Student: What surface does this nanobody cover on its target, the HicB-like antitoxin domain protein from Burkholderia ambifaria?

Target: MSTIMEFPIAIHKDDGSVYGVTVPDIPGVHSWGETIEDAIKNTGVAIASHVKTLIDLGEDAGFTCSTIEELAGKPDYAGAVWALVKVDIPVSRMTGNLKS

Starting nanobody: QVQLVETGGGLVQAGGSLRLSCAASGNIANIVIMGWFRQAPGKQRELVAAIYLLGFTLYADSVKGRFTISRDNTKGSVYLQMNSLKPEDTAVYYCAALSPSSRTRFDEYWGRGTQVTVSS

Structure prediction before any mutation:
Amino acid sequence: MSTIMEFPIAIHKDDGSVYGVTVPDIPGVHSWGETIEDAIKNTGVAIASHVKTLIDLGEDAGFTCSTIEELAGKPDYAGAVWALVKVDIPVSRMTGNLKS
Amino acid sequence: QVQLVETGGGLVQAGGSLRLSCAASGNIANIVIMGWFRQAPGKQRELVAAIYLLGFTLYADSVKGRFTISRDNTKGSVYLQMNSLKPEDTAVYYCAALSPSSRTRFDEYWGRGTQVTVSS
């Protein structure tokens, strides 16, 4: 069985020509897009693929999900556009090696 | 500093194939995404295909099933195999890469582009 998790994503476009995306709760995942809508779509697919790859490799895929309010006040995220991305996570991998 | 150099563009008949190569040099260890964008005259640039650090690939709907992106992990090179080419695929193709510059920011790197022309 699986559960849906909502990951906050931070979208930035400095002086560059594309939007770059970080996923604060999954530091190994990044993404990009020509528009904010594309950046959101691409990041959802990237998170899902990252999780599947970890599971297929037998790696730890446990996650916690922050709220946008917790993250948005941090200076490193100044100017970010925030979205929540829903990802379907297998339950057995969520309970693996979670750390508090 | 990362430098990206595209090769493999050219003129091809509709239905034909081309393979684009992107050679990356410099401090390439921190690249997290590489991909191909294209821009036709009078159109906005669009993402064609991307390959992510763990091998995940992403394609524009217009090229799915026809184009394949791949990476040579030993050389840091990225390739775009373009099959069943259509006149609508005519564009300048740019290799691009993202590298984190901080916890939340990125450096962008772009090649100079390579022309692909598909004749009907």
């Amino acid at each position: 069985m699986s559960t849906i998790m909502e990951f906050p994503i931070a979208i930035h476009k400095d002086d560059g020509s594309v939007y770059g995306v970080t996923v604060p709760d999954i530091p190994g995942v990044h993404s990009w897009g020509e528009t904010i809508e594309d950046a959101i779509k691409n990041t959802g697919v990237a998170i899902a693929s990252h999780v599947k790859t970890l599971i297929d490799l037998g790696e730890d895929a446990g996650f916690t999900c922050s709220t946008i309010e917790e993250l948005a006040g941090k200076p490193d995220y100044a100017g970010a556009v925030w979205a929540l991305v829903k990802v379907d996570i297998p339950v057995s991998r969520m309970t693996g090696n979670l750390k508090s | 500093q990362v430098q990206l150099v595209e090769t493999g563009g050219g003129l091809v008949q509709a239905g034909g194939s081309l393979r684009l190569s992107c050679a990356a040099s410099g401090n390439i260890a921190n690249i997290v995404i590489m991909g191909w964008f294209r821009q036709a005259p009078g159109k906005q640039r669009e993402l064609v295909a991307a390959i992510y650090l763990l091998g995940f690939t992403l394609y524009a709907d217009s090229v799915k099933g026809r184009f394949t992106i791949s990476r040579d992990n030993t050389k840091g090179s990225v390739y775009l195999q373009m099959n069943s080419l259509k006149p609508e695929d005519t564009a300048v193709y740019y290799c691009a890469a993202l590298s984190p510059s901080s916890r939340t920011r990125f450096d962008e790197y772009w090649g100079r582009g390579t022309q692909v022309t598909v004749s009907s």

Tutor: It covers strands bearing the target's H12, H30 and W32, a helical face around A46, and loops carrying D14, S17 and D76. Numbering is sequential along each chain, with no antibody scheme. All structures and binding outcomes here are computed, and none has been checked by experiment.

Student: The binder's A96, in CDR3, rests against target W32. What does A96R do?

Tutor: It is predicted to bind more weakly. Arginine keeps that contact and forms a salt bridge with target E34, but binder R45 loses its own bridge there, and F37 loses target V18 and E34. The long side chain probably displaces established partners.

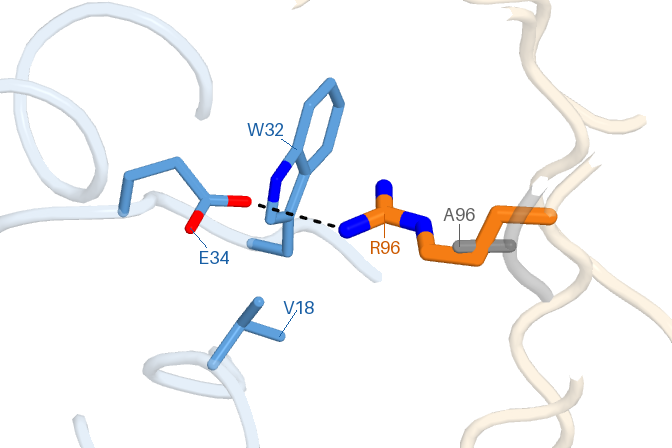
A96R near target V18, W32 and E34, with the old side chain gray, the new one orange and target residues blue. These views use one predicted model apiece and draw its polar contacts as dashes; only those that persist from model to model count as bonds in the text.

Student: Back on the starting design, A97 only grazes target W32. What about A97G?

Tutor: Predicted binding is about the same. Glycine grazes W32 too, suggesting the methyl group adds little. The edit is left behind.

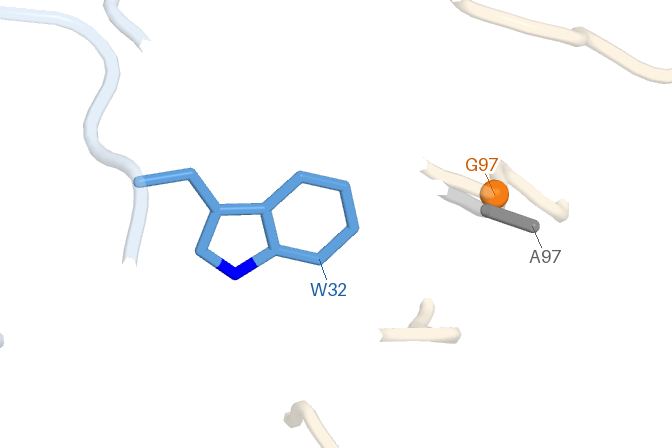
A97G beside target W32.

Student: Consider Y52P+F56L+T104R. Y52 touches target H30, S31 and A46, hydrogen-bonding to S31. F56 covers target V45, A46 and S49, while T104 meets target D76 and Y77.

Tutor: This variant is predicted to bind much more weakly. Arginine reaches target H12, but proline loses the S31 bond and leucine retains only S49. Removing both CDR2 aromatics plausibly costs packing, though no edit is isolated.

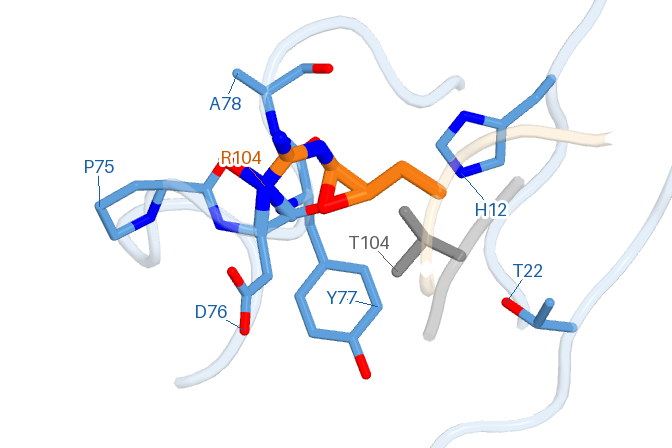
T104R with target H12, T22, D76 and Y77.

Student: In CDR1, M34 makes only glancing contact with target W32. How does M34Y fare?

Tutor: The prediction is tighter binding, making this the best design so far. Tyrosine is just as marginal to the interface. Elsewhere, binder R105 gains a hydrogen bond to target H12, and Y52 loses target H30. The effect may be indirect, since the tyrosine's contacts don't explain it.

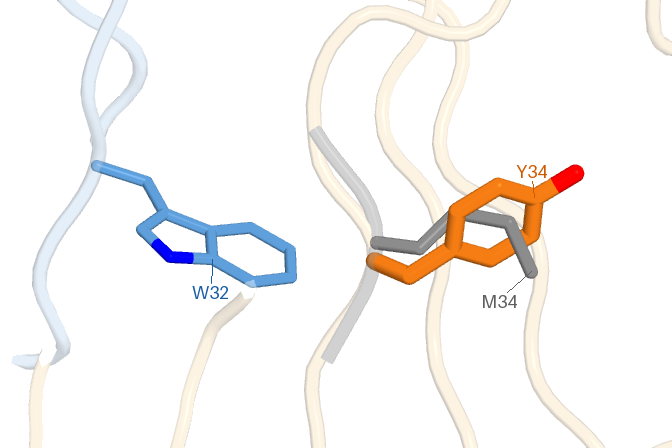
M34Y beside target W32.

Student: With Y34 in place, what about L98Q? That CDR3 leucine lies against target W32.

Tutor: Much weaker binding is predicted. Glutamine still meets W32, but binder Y52 loses packing with target S31, and R103 loses its contacts with target T22 and Y77. A polar group lacking a hydrogen-bond partner may unsettle the loop in this setting.

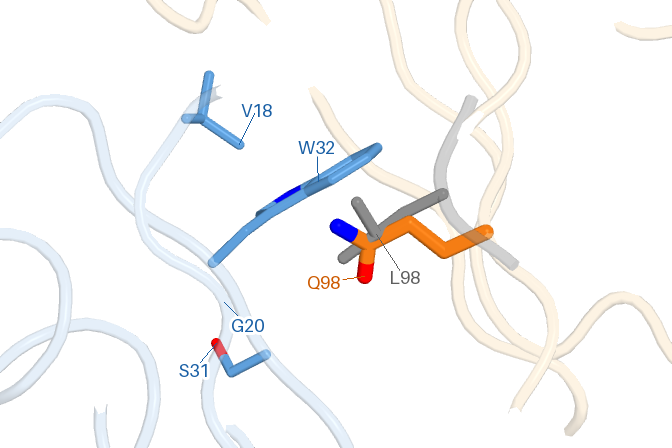
L98Q with target V18, G20, S31 and W32.

Student: F56 spans the target helix at V45, A46 and S49. What happens with F56W?

Tutor: It is expected to bind more weakly. Tryptophan loses V45, and binder Y52 loses A46. The larger ring seems to fit this patch of small side chains less well.

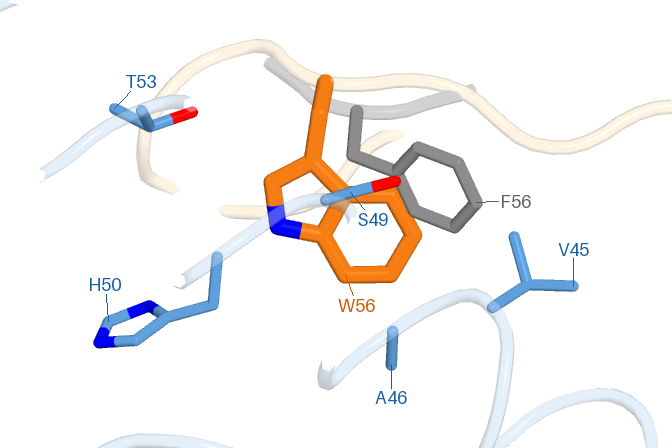
F56W against target V45, A46 and S49.

Student: And F56I, on the same patch?

Tutor: That is also predicted to bind more weakly. Isoleucine reaches only target S49. Hydrophobicity alone appears insufficient, and phenylalanine's flat shape and reach probably matter.

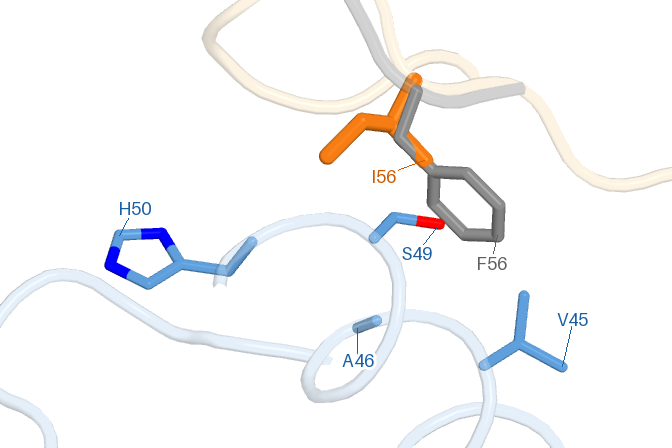
F56I against target V45, A46 and S49.

Student: What about Y52L+R105S+E108R? Y52 hydrogen-bonds to target S31, R105 engages target H12 and D14, and E108 hydrogen-bonds to target S17 and the V18 backbone.

Tutor: The variant is predicted to bind far more weakly, and no reliable placement emerges, so new contacts are unknown. Removing several polar anchors at once could explain it, but the blame cannot be divided.

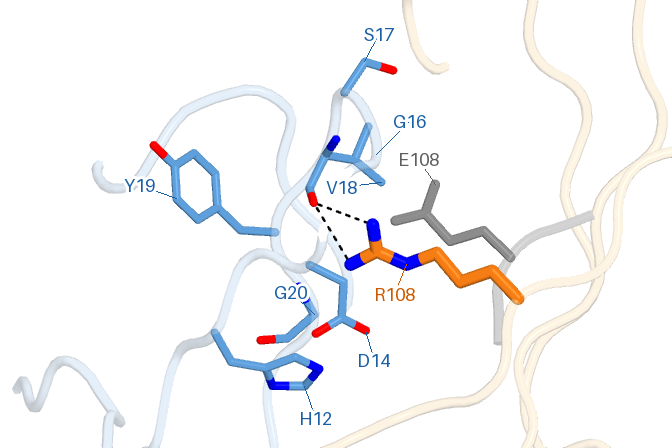
E108R near target D14, S17 and V18.

Student: Now I33E+L54F+R105L. I33 lies across target H30, S31 and W32, binder L54 brushes target H50 and T53, and R105 holds target H12 and D14.

Tutor: Predicted binding is far weaker, and the docking is too uncertain to read contacts from. Burying a charge beside W32 or losing the D14 salt bridge might hurt, though neither is examined alone.

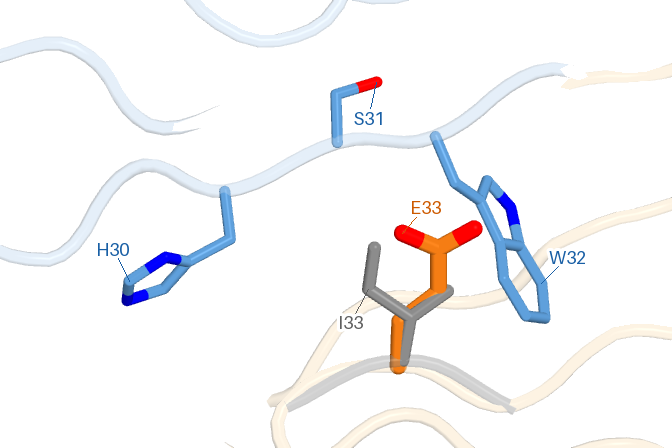
I33E, overlaid on the earlier design's pose, with target H30, S31 and W32.

Student: In CDR3, F106 covers target G20, V21, T22 and H30. What does F106V do?

Tutor: It is predicted to bind more tightly and joins Y34 in the best design so far. Valine touches target H12 and H30, and its backbone hydrogen-bonds to H12, while R105 loses its bond there. Binder L53, L54 and T104 gain contacts with target G28, L54 and A10, respectively. A smaller side chain may let the loops settle closer.

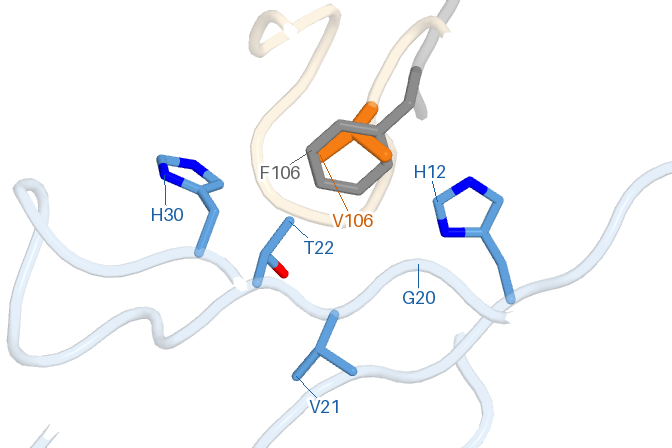
F106V with target H12, G20, V21, T22 and H30.

Student: From there, consider Y34L+F56K+P100G. Y34 skims target W32, F56 covers the target helix, and P100 sits against target H30.

Tutor: Binding comes out much weaker in the prediction. Leucine has no lasting target contact, lysine keeps only S49, and glycine hardly reaches H30. The helix loss echoes F56I, but extra loop flexibility or removing Y34 could also contribute.

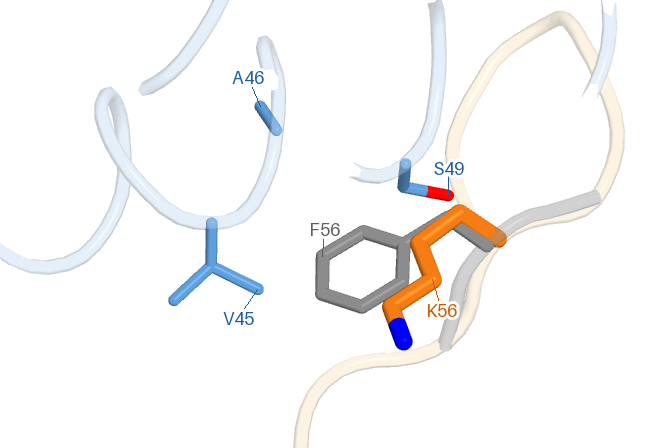
F56K beside target V45, A46 and S49.

Student: R103 touches target Y77, forms a salt bridge with target D76, and bonds to target T22 through its backbone. What about R103P?

Tutor: Predicted binding is essentially unchanged. Proline keeps the T22 bond and still touches D76 and Y77, so the salt bridge looks dispensable.

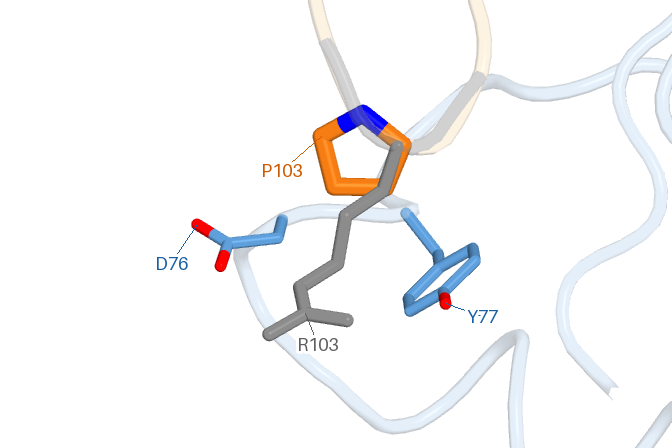
R103P beside target D76 and Y77.

Student: And R103Y, replacing that same arginine?

Tutor: Again, the prediction hardly moves. Tyrosine preserves the same backbone bond and packing, suggesting backbone position matters more here than side-chain identity. R103 stays.

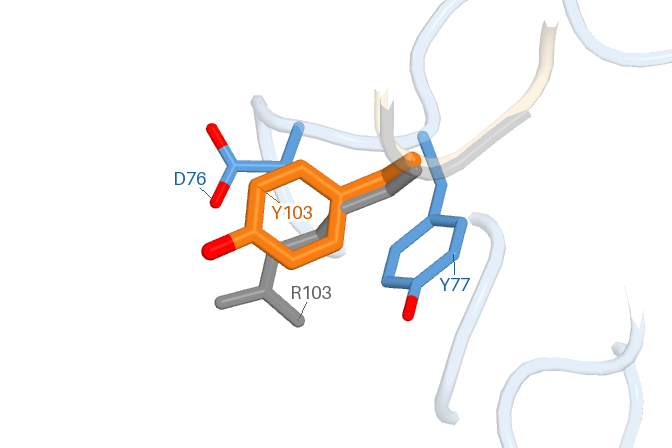
R103Y beside target D76 and Y77.

Student: How about L58F+R103Y+R105L? L58 touches target N42, R103 meets target T22, D76 and Y77, and R105 lies against target H12 while pairing with D14.

Tutor: Together they are predicted to bind much more weakly. Phenylalanine and tyrosine make only faint contacts, leucine keeps H12 without the D14 bridge, and binder Y52 loses target S31. Since R103Y is tolerated alone, suspicion falls on the other edits or the combination.

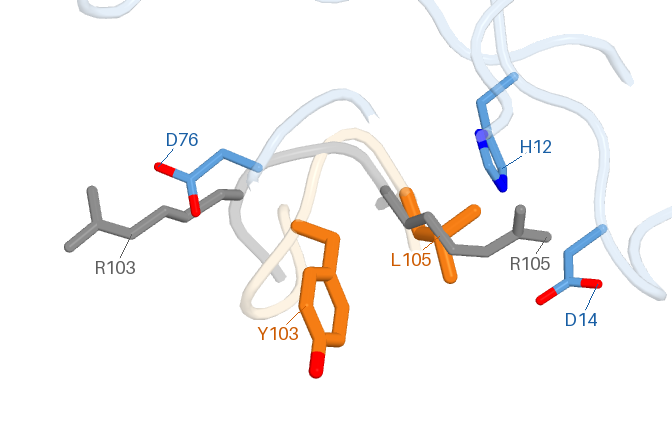
R103Y and R105L near target H12, D14 and D76, with the old binder overlaid on the new pose.

Student: E108 hydrogen-bonds to target S17 and the V18 backbone. What does E108L do?

Tutor: It leaves predicted binding about level and is not kept. Leucine lies against target V18 and W32, while binder R45 and W110 gain hydrogen bonds to S17. Those framework contacts may offset the glutamate's lost bonds.

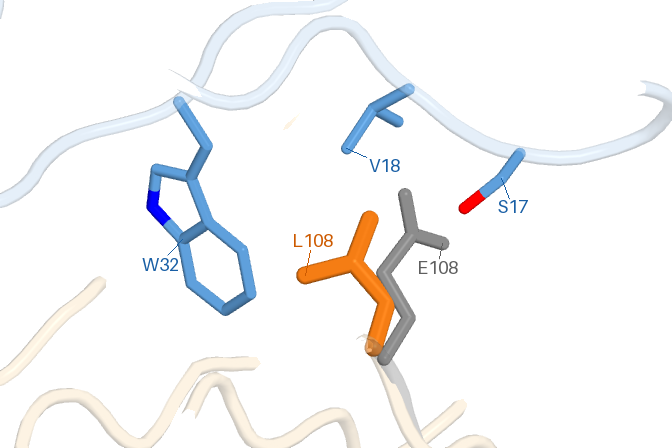
E108L with target S17, V18 and W32.

Student: What about I31D+L98Q+E108T? I31 has no stable target contact, L98 leans on target W32, and E108 holds target S17 and V18.

Tutor: This combination is predicted to bind more tightly and becomes the best design so far. D31 makes a backbone hydrogen bond to target H30. Q98 keeps W32 and hydrogen-bonds to H30 and the target's S31 backbone. T108 meets W32, while R45 and W110 bond to S17. Unlike in the earlier L98Q variant, glutamine finds polar partners, which may explain the contrast. But V106 is also present now, and no single edit can take the credit.

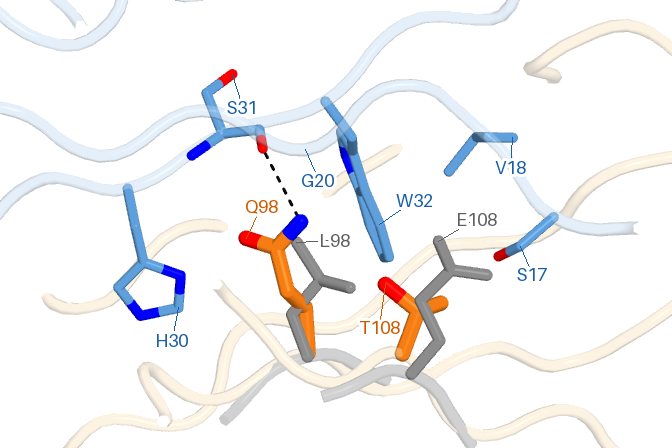
L98Q and E108T with target S17, V18, H30, S31 and W32.

Student: S99, in CDR3, is at the very edge of contact with target H30. And S99T?

Tutor: No real change in binding is predicted. Threonine remains just as peripheral, so its extra methyl seems to find nothing useful. S99 stays.

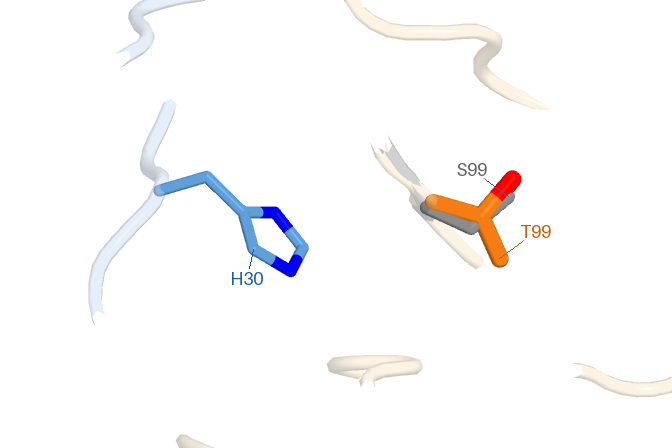
S99T beside target H30.

Student: Which design is best overall?

Tutor: The one carrying I31D+M34Y+L98Q+F106V+E108T. It has a confidently modelled interface and is predicted to bind much more tightly than the start.

Final nanobody: QVQLVETGGGLVQAGGSLRLSCAASGNIANDVIYGWFRQAPGKQRELVAAIYLLGFTLYADSVKGRFTISRDNTKGSVYLQMNSLKPEDTAVYYCAAQSPSSRTRVDTYWGRGTQVTVSS

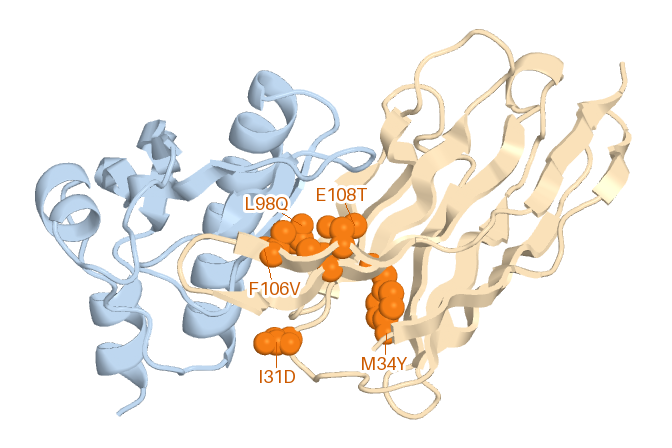
The final complex, with the target pale blue, the binder pale orange and side chains that differ from the start as orange spheres.

Student: What does this target want from a binder?

Tutor: The predictions favor a largely nonpolar cover over target W32, supplied by binder I33, F37, A50 and a small A96, with hydrogen bonds to nearby H30 and S31 from D31, Y52 and Q98. On the target helix, they favor phenylalanine at binder position 56 over tryptophan or isoleucine. They also favor tyrosine at 34 and a compact valine at 106, whose backbone bonds to target H12.

Binder R45 and R105 pair with target E34 and D14 and look worth keeping, although R105 is only ever replaced alongside other edits. Positions 97, 99, 103 and 108 tolerate the single edits tried. The predictions argue against an arginine at 96, stripping the CDR2 aromatics, and placing glutamine at 98 without surroundings that give it hydrogen-bond partners.